Questions and Answers on a Minibinder for SdhE

Which part of the target does the binder cover? The target is the FAD assembly factor SdhE from Pseudomonadota, a small protein that helps attach FAD to succinate dehydrogenase. The surface in question is mostly basic: a helix carrying Arg8, Lys9, Lys11, Trp12 and Arg13, then a loop with Arg15, Arg16 and Gly17. Beside it lies an acidic stretch that includes Asp49, Glu51 and Asp52. Trp12 is the one large aromatic side chain in the patch.

Target sequence: MNDDVEIRKLKWRCRRGMRELDQLLERWLDTSWRQSGTADRATFLRLLDSEDDRLWKWFLGHEDAPDAELQSLIERIRTR

What does the binder bring to this surface at the start? It is a 93-residue helical minibinder. Its Tyr30, Met33, Arg64, Thr68, Ala70 and Tyr73 all pack against the target's Trp12, while its Glu78 forms salt bridges with the target's Arg8 and Lys9. Structures and outcomes alike are computed by a model; nothing here has been measured in a laboratory.

Starting design, the first template: PSAEEIRREIRRLMRRMSFRQRFLVNHYVYESMGAGLSGVPSEAEFRRMSEAEQRAVADRLQARFDRTGALEYFSREELAEILAFVRAVLAAQ

This is the structural model for those sequences.
């Protein structure tokens, strides 16, 4: 399968129904996924598996992510 | 039929479904997306739940389906496969 099918399905996984969170996740997917290495892609998939409330608290900076890889990725998503 | 006509038919049929049938369709759709099914019970786990828990889970999945516009993320061919599954679920009752 080509990247277009995978990316389309990842876009749906980015959609949580929370406007600002959805925009952050989708923007990173659109701008960074194709250029990312295996480790960053795996971290993003772990991020997408997280519960919506946790994701939102992490992106607001109200709570730290549980590990350094997730936290580093969140910080990069927030600034882009 | 166009993708939009297929989406309309899927939504029409789903409105006539019981909450248990909607769970089956939503589970199929989420699995078709290749998503990790975090927070979505397996069919076996769902069957072991009480009716109240089953309804709550089915309703939660349906709310996300509706809120996210899930059918917008499928090609026409994938929508045709989903429609076939929806019809099969209805036929099995």
């Amino acid at each position: 399968m080509n990247d277009d099918v995978e990316i389309r399905k990842l876009k749906w996984r980015c959609r949580r129904g929370m406007r600002e969170l959805d925009q952050l996740l989708e923007r990173w997917l659109d701008t960074s996924w194709r250029q990312s290495g295996t480790a960053d892609r795996a971290t993003f998939l772990r991020l997408l598996d997280s519960e919506d409330d946790r994701l939102w608290k992490w992106f607001l900076g109200h709570e730290d992510a549980p590990d350094a890889e997730l936290q580093s990725l969140i910080e990069r998503i927030r600034t882009r | 039929p166009s993708a939009e006509e297929i989406r309309r038919e899927i939504r029409r049929l789903m409105r006539r479904m019981s909450f248990r049938q909607r769970f089956l369709v939503n589970h199929y759709v989420y699995e078709s997306m290749g998503a990790g099914l975090s927070g979505v019970p397996s069919e076996a786990e769902f069957r072991r739940m009480s009716e109240a828990e089953q309804r709550a889970v089915a309703d939660r999945l349906q709310a996300r389906f509706d809120r996210t516009g899930a059918l917008e993320y499928f090609s026409r061919e994938e929508l045709a496969e989903i429609l076939a599954f929806v019809r099969a679920v209805l036929a099995a009752q």

What happens when Ala35Met, Thr68Ile and Phe74Trp enter the template together? Computed binding goes down, and the template stays as it is. Thr68, on helix 4, hydrogen-bonds to the target's Trp12 and packs on Trp12 and Arg15; Ala35 rests on the target's Arg13. The model finds no reliable placement for the new side chains. Isoleucine cannot hydrogen-bond through its side chain, which may be part of the loss.

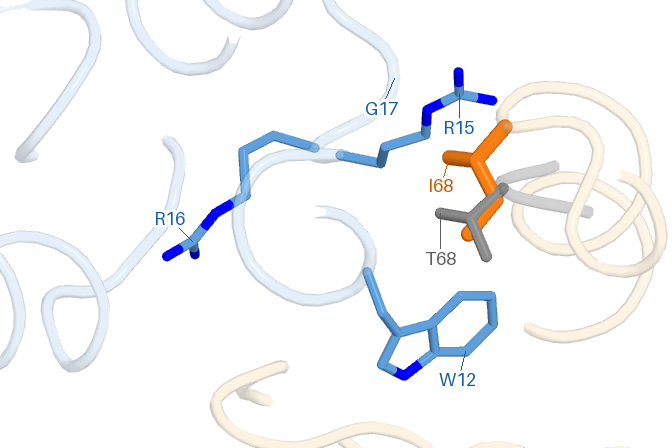
Close-up of the binder's Thr68Ile, with the old side chain gray, the new one orange, and the target's Trp12, Arg15, Arg16 and Gly17 blue. The close-ups each come from a single predicted structure, whose polar contacts are dashed; a bond that most other predictions lack is treated as absent in the text.

How does the template respond to Tyr30Ala, Ala35Leu, Tyr73Phe and Ser75Tyr? This candidate ranks lower and is set aside. Tyr30 packs on the target's Trp12, and Tyr73 packs on Lys11 and Trp12 while also hydrogen-bonding to Arg15. Alanine gives up the aromatic ring at 30, and phenylalanine gives up the hydroxyl at 73, so both changes plausibly cost something. The variant's own contacts are too uncertain to read.

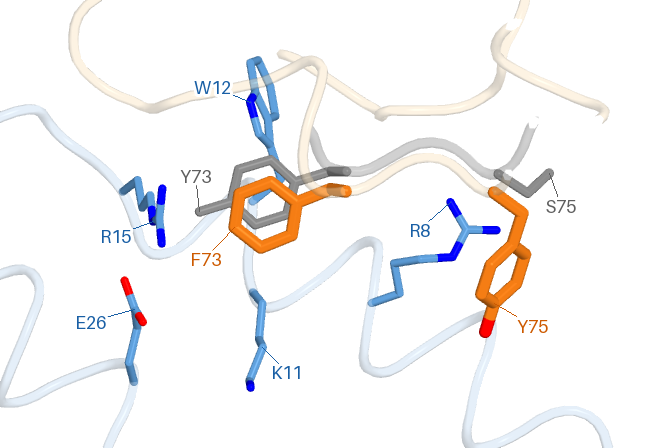
Close-up of the binder's Tyr73Phe and Ser75Tyr, with the target's Arg8, Lys11, Trp12, Arg15 and Glu26.

Do Met33Ala, Ala35Glu, Gly39Leu and Gly69Asp change the picture? Hardly: the candidate ranks about level with the template, which is kept. Met33 packs on the target's Trp12 and Ala35 on its Arg13, whereas Gly39 and Gly69 have no steady partner. The modelled contacts of the variant are unclear, so they cannot show whether gains and losses cancel.

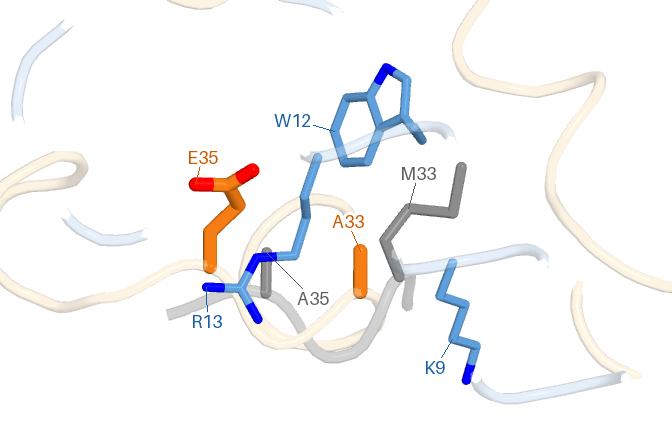
Close-up of the binder's Ala35Glu and Met33Ala, with the target's Lys9, Trp12 and Arg13.

What if helix 4 takes Arg67Glu and Thr68Trp? The pair is predicted to diminish binding, so the template is unchanged. Arg67 packs on the target's Gly17, and Thr68 touches Trp12 and Arg15. Tryptophan is far bulkier than threonine and may not fit the same space, but the pair is tested together and the model settles on no dependable arrangement.

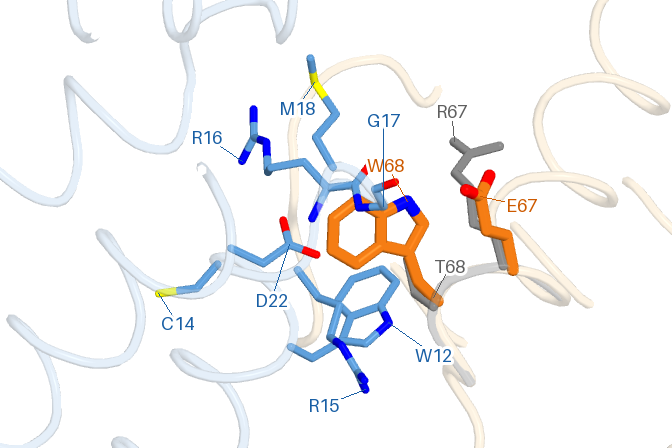
Close-up of the binder's Thr68Trp and Arg67Glu, laid onto the earlier design's pose, with the target's Trp12, Cys14, Arg15, Arg16, Gly17, Met18 and Asp22.

And Ser32Arg, Gly36Glu, Thr68Trp and Glu78Tyr as a set? Computed binding falls again, and the template holds. Glu78, on helix 5, is the acid that pairs with the target's Arg8 and Lys9; tyrosine has no negative charge to offer them. That is a likely contributor, though three other mutations share the result.

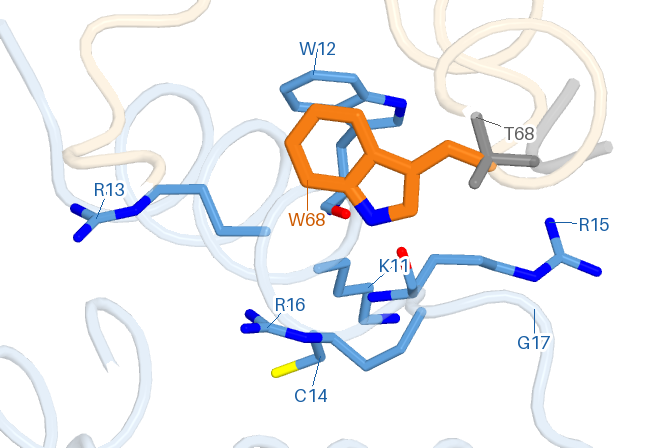
Close-up of the binder's Thr68Trp, laid onto the earlier design's pose, with the target's Lys11, Trp12, Arg13, Cys14, Arg15, Arg16 and Gly17.

Can two loop positions turn acidic, with Gly36Asp and Ala70Glu? The candidate ranks below the template and is not adopted. Ala70 packs on the target's Trp12, and Gly36 lies near Arg13 and Asp49. A new acid at 36 may be repelled by Asp49, and a charged side chain at 70 is a poor match for an aromatic ring. The variant's pose is not clear enough to confirm either idea.

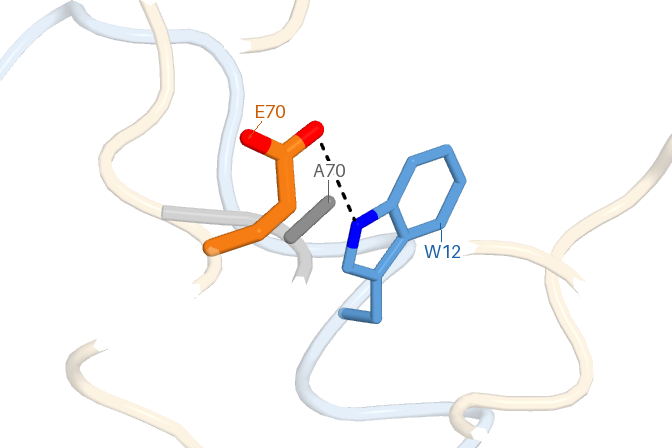
Close-up of the binder's Ala70Glu, with the target's Trp12.

What do Ser38Pro, Gly39Leu and Ala70Met do in the same loops? Together they are predicted to boost binding, and this candidate becomes the template. Leu39 now packs on the target's Glu51, where glycine had no steady contact, and Met70 keeps the packing on Trp12. Pro38 only grazes Asp49 and Glu51. Elsewhere, the backbone of Gly34 gains a hydrogen bond to Arg13, and the Arg64 side chain gains one to the backbone of Arg15, while Arg67 lets go of Gly17. The larger nonpolar side chains probably help by covering more surface, but no single mutation can claim the gain.

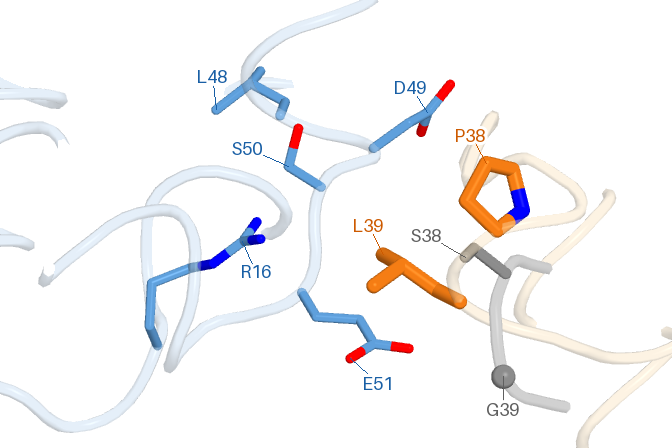
Close-up of the binder's Gly39Leu and Ser38Pro, with the target's Arg16, Leu48, Asp49, Ser50 and Glu51.

How does the new template take Tyr30Gln, Gly36Asp, Leu39Ile and Glu78Lys? Computed binding drops steeply, and the template remains. Glu78Lys swaps an acid for a base opposite the target's Arg8 and Lys9, so attraction should turn into repulsion. Tyr30Gln also removes an aromatic ring from Trp12, and Gly36Asp sets a negative charge beside Asp49. How much each contributes cannot be separated.

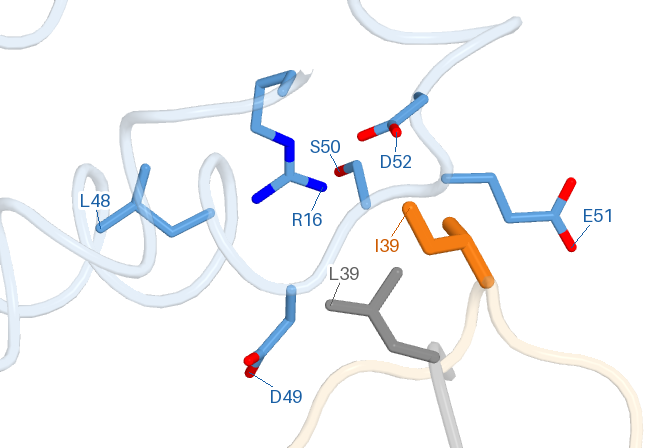
Close-up of the binder's Leu39Ile, with the target's Arg16, Leu48, Asp49, Ser50, Glu51 and Asp52.

Is a shorter acid enough at 78, if Glu78Asp comes with Tyr73Asp? The combination is predicted to be highly damaging, and the template stands. Tyr73 packs on the target's Arg8, Lys11 and Trp12 and hydrogen-bonds to Arg15, and aspartate lacks the ring for that packing. Aspartate at 78 keeps the charge but reaches less far. The model gives no trustworthy view of either new side chain.

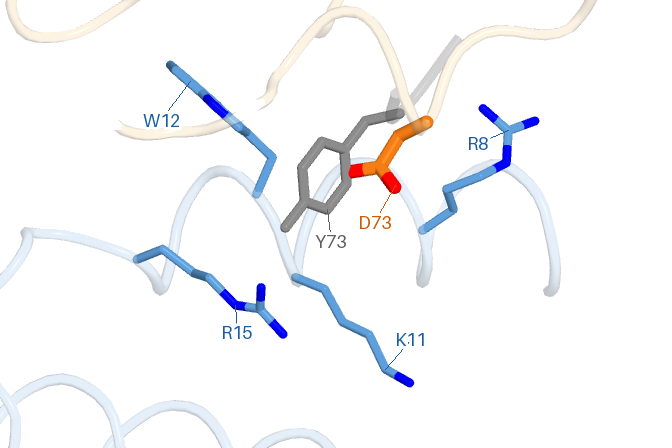
Close-up of the binder's Tyr73Asp, laid onto the earlier design's pose, with the target's Arg8, Lys11, Trp12 and Arg15.

What follows from His27Arg, Thr68Tyr, Ile82Val and Phe85His? This candidate ranks higher and is carried forward as the template. Positions 27, 82 and 85 have no steady target contact before or after. Tyr68 packs on the target's Trp12, Arg15 and Gly17, where Thr68 packed on Trp12 alone, and its side chain hydrogen-bonds to the backbone of Gly17. Arg64 also gains a salt bridge with Asp52. Tyrosine's size and polarity offer a likely reason, although the other three mutations are not ruled out.

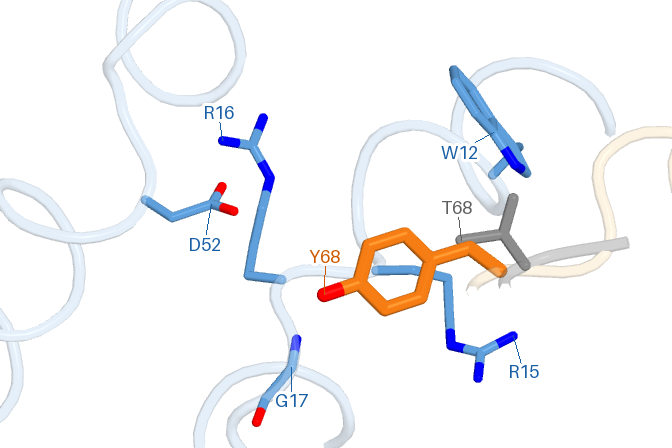
Close-up of the binder's Thr68Tyr, with the target's Trp12, Arg15, Arg16, Gly17 and Asp52.

Does the template tolerate Arg64Asn with Phe74Trp? Computed binding goes down sharply, so neither mutation is kept. Arg64 hydrogen-bonds to the backbone of the target's Arg15 and forms the salt bridge with Asp52, despite sitting close to the like-charged Arg16. Asparagine is shorter and uncharged, so it cannot form that salt bridge. Phe74 only brushes Arg8 and looks the less likely cause.

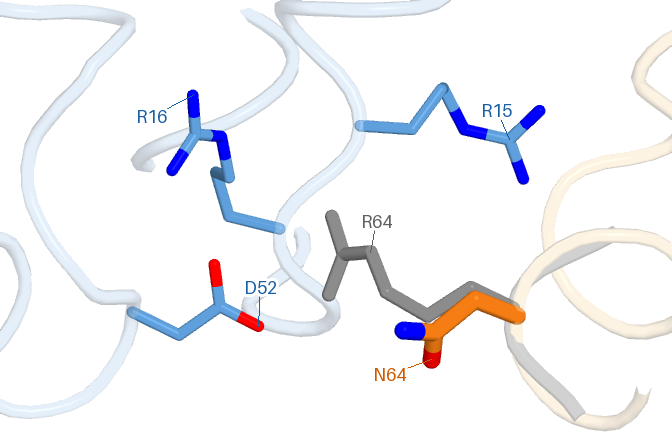
Close-up of the binder's Arg64Asn, laid onto the earlier design's pose, with the target's Arg15, Arg16 and Asp52.

What do Val29Ala and Leu37Pro bring? The pair is predicted to be advantageous, and it enters the template. Neither new residue gains a firm contact: Ala29 stays off the target, and Pro37 just grazes Asp49. The gains are in their neighbors, with Met33 now packing on the target's Arg13, and Leu39 packing on Asp49 and sharing a backbone-to-backbone hydrogen bond with it. The contacts do not show which mutation brings this about.

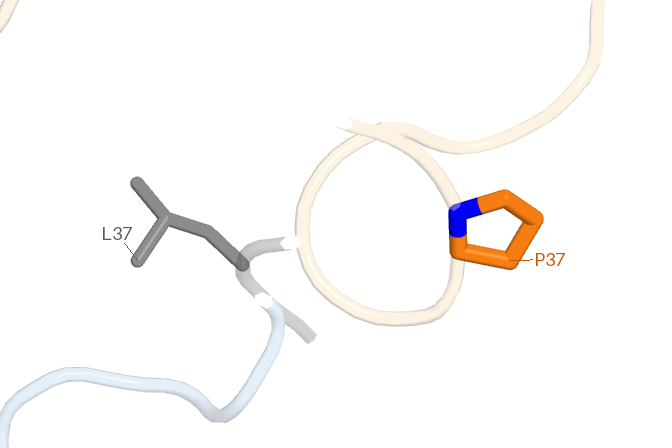
Close-up of the binder's Leu37Pro, with the old binder laid onto the new pose and no target residue close enough to be drawn.

Can position 64 carry the opposite charge, as Arg64Glu with Phe74Met? The candidate ranks far below the template, which is retained. Arg64 by now packs on the target's Trp12 and Arg16, hydrogen-bonds to the backbone of Arg13 and Arg15, and pairs with Asp52. Glutamate would face Asp52 with a matching negative charge, a probable source of trouble.

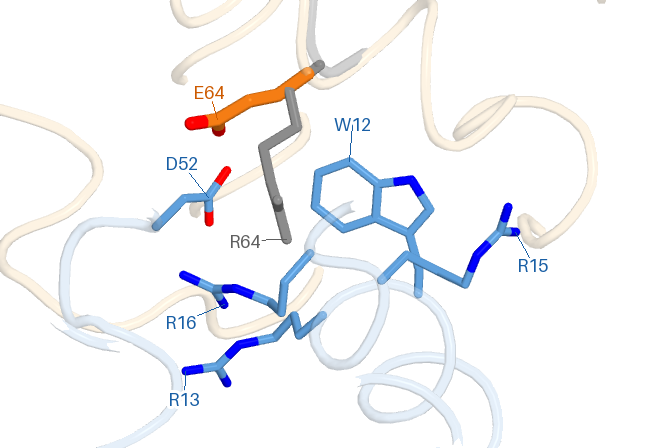
Close-up of the binder's Arg64Glu, laid onto the earlier design's pose, with the target's Trp12, Arg13, Arg15, Arg16 and Asp52.

Would a nonpolar side chain serve there, in Arg64Leu with Pro37Thr? Predicted binding again suffers a large loss, and the template is untouched. Leucine might still pack, but it can neither pair with the target's Asp52 nor hydrogen-bond through its side chain to the backbone of Arg13 and Arg15. Pro37Thr alters a residue with little contact, yet its share remains unknown.

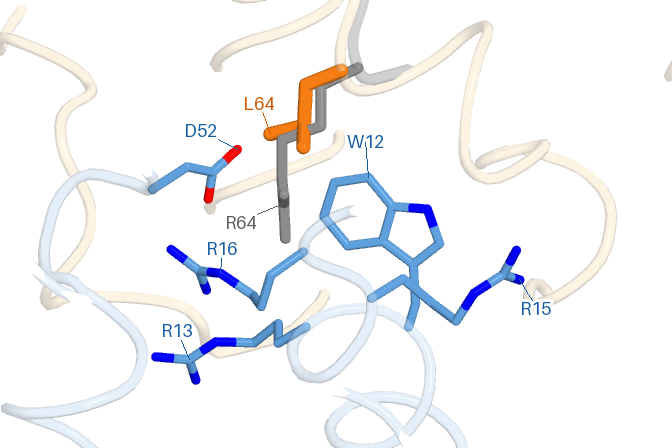
Close-up of the binder's Arg64Leu, laid onto the earlier design's pose, with the target's Trp12, Arg13, Arg15, Arg16 and Asp52.

How do Met33Trp, Met70His and Tyr73Ile fare around the target's Trp12? Together they are predicted to be severely damaging, and the template does not change. Met33 packs on Lys9, Trp12 and Arg13, Met70 on Trp12, and Tyr73 on Lys11 and Trp12. Isoleucine has neither the ring nor the hydroxyl of Tyr73, which may account for some of the loss. The contacts of the new side chains are left unresolved.

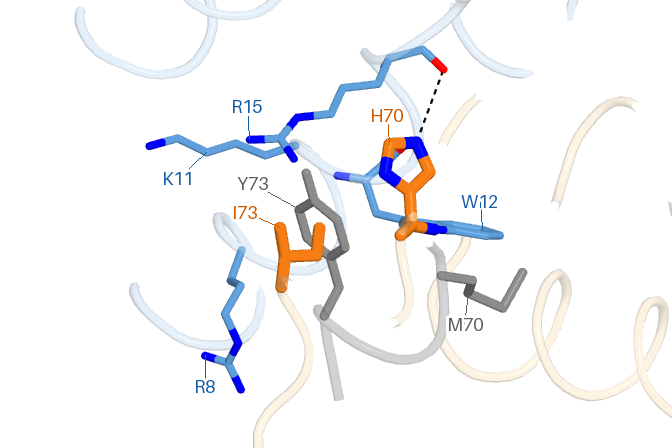
Close-up of the binder's Tyr73Ile and Met70His, with the target's Arg8, Lys11, Trp12 and Arg15.

What about Ser32Asp, Leu39Asn and Met70Val? Computed binding falls a long way, and the template stays. Leu39 packs on the target's Asp49 and Met70 on its Trp12; asparagine is more polar and valine is smaller, so both probably pack less well. Ser32 uses its backbone to hydrogen-bond to Lys9, which leaves the effect of its new side chain hard to judge.

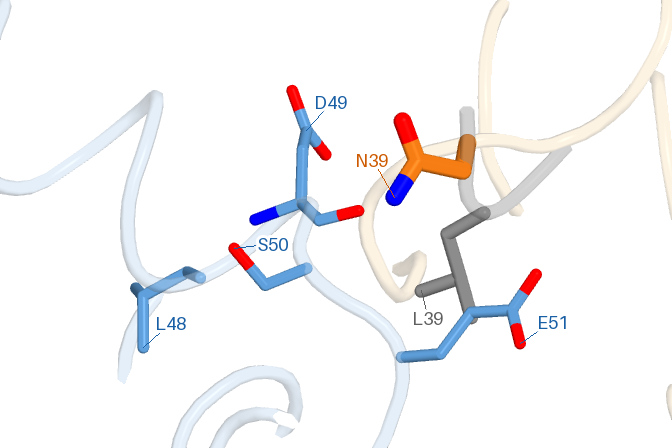
Close-up of the binder's Leu39Asn, laid onto the earlier design's pose, with the target's Leu48, Asp49, Ser50 and Glu51.

Do Met33Gln, Arg64Lys, Tyr68Lys and Tyr73Leu preserve enough of the interface? No: the candidate ranks much lower, and the template is kept. Here the new contacts can be read. Lys64 still forms salt bridges, with the target's Glu51 and Asp52, but loses the packing on Trp12 and Arg16 and the hydrogen bonds to the backbone of Arg13 and Arg15. Lys68 no longer packs on Trp12 or Gly17, and Leu73 loses the hydrogen bonds to Arg8 and Arg15. Charge alone apparently does not replace arginine's wider set of contacts.

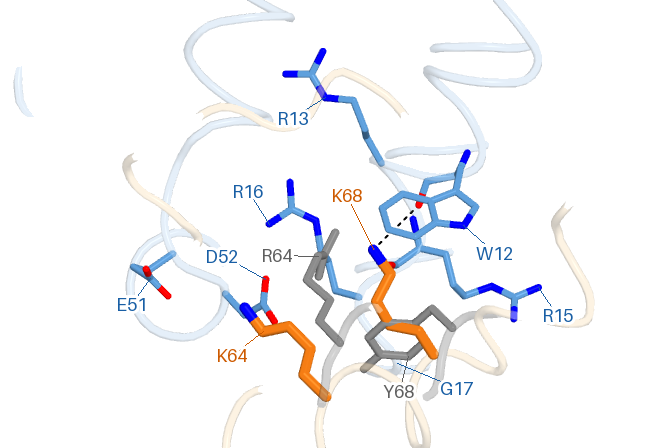
Close-up of the binder's Tyr68Lys and Arg64Lys, with the target's Trp12, Arg13, Arg15, Arg16, Gly17, Glu51 and Asp52.

And Ser32Leu, Ala35Gly, Leu39Ala and Glu78Arg? They are predicted to weaken binding greatly, and the template survives intact. Glu78Arg places a positive charge opposite the target's Arg8 and Lys9, where the salt bridges were, and that reversal is a likely factor. Leu39Ala and Ala35Gly also trim side chains that pack on Asp49 and Arg13.

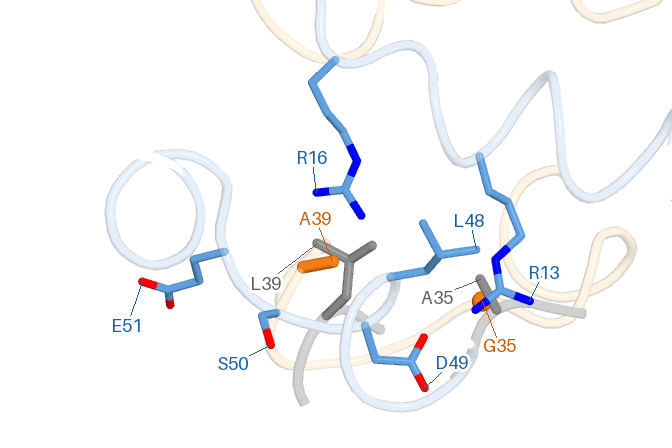
Close-up of the binder's Leu39Ala and Ala35Gly, with the target's Arg13, Arg16, Leu48, Asp49, Ser50 and Glu51.

Which design is the overall best? It is the template formed when Val29Ala and Leu37Pro join the earlier gains, and it ranks far above the starting design in the predictions.

Best design: PSAEEIRREIRRLMRRMSFRQRFLVNRYAYESMGAGPPLVPSEAEFRRMSEAEQRAVADRLQARFDRYGMLEYFSREELAEVLAHVRAVLAAQ

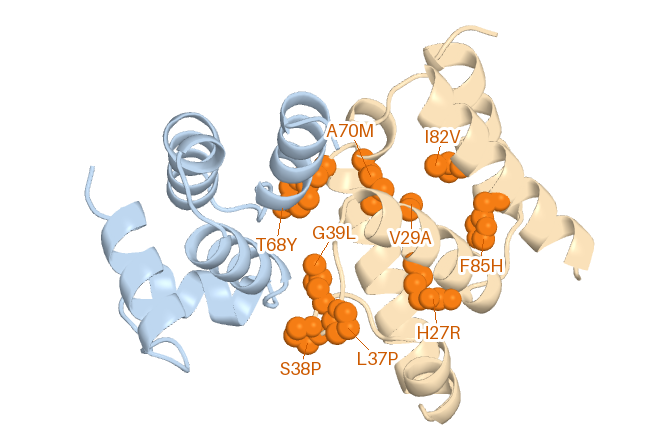
The whole final complex, with the target pale blue, the binder pale orange, and the side chains that differ from the start shown as orange spheres.

What, then, does this target want from a binder? The predictions favor a nonpolar and aromatic cluster around the target's Trp12, framed by well-placed charges. Tyrosine suits positions 30 and 73, and every candidate that replaces either one ranks lower, though always alongside other mutations. At 68, tyrosine appears in a gain, while isoleucine, tryptophan and lysine appear only in losses. Methionine looks suitable at 70, where glutamate, histidine and valine all sit in weaker candidates; at 33 it is also kept, but the evidence is softer, since alanine there is part of a near tie.

Position 64 favors arginine, which combines charge, reach and packing; asparagine, glutamate, leucine and lysine all coincide with large predicted losses. Position 78 favors glutamate, facing Arg8 and Lys9, and basic residues there are best avoided. Near the target's Asp49, leucine at 39 and glycine at 36 look favorable, and added acids at 36 look risky. Because the mutations are always tested in groups, these are preferences to check one at a time, and whether the design truly binds remains unknown.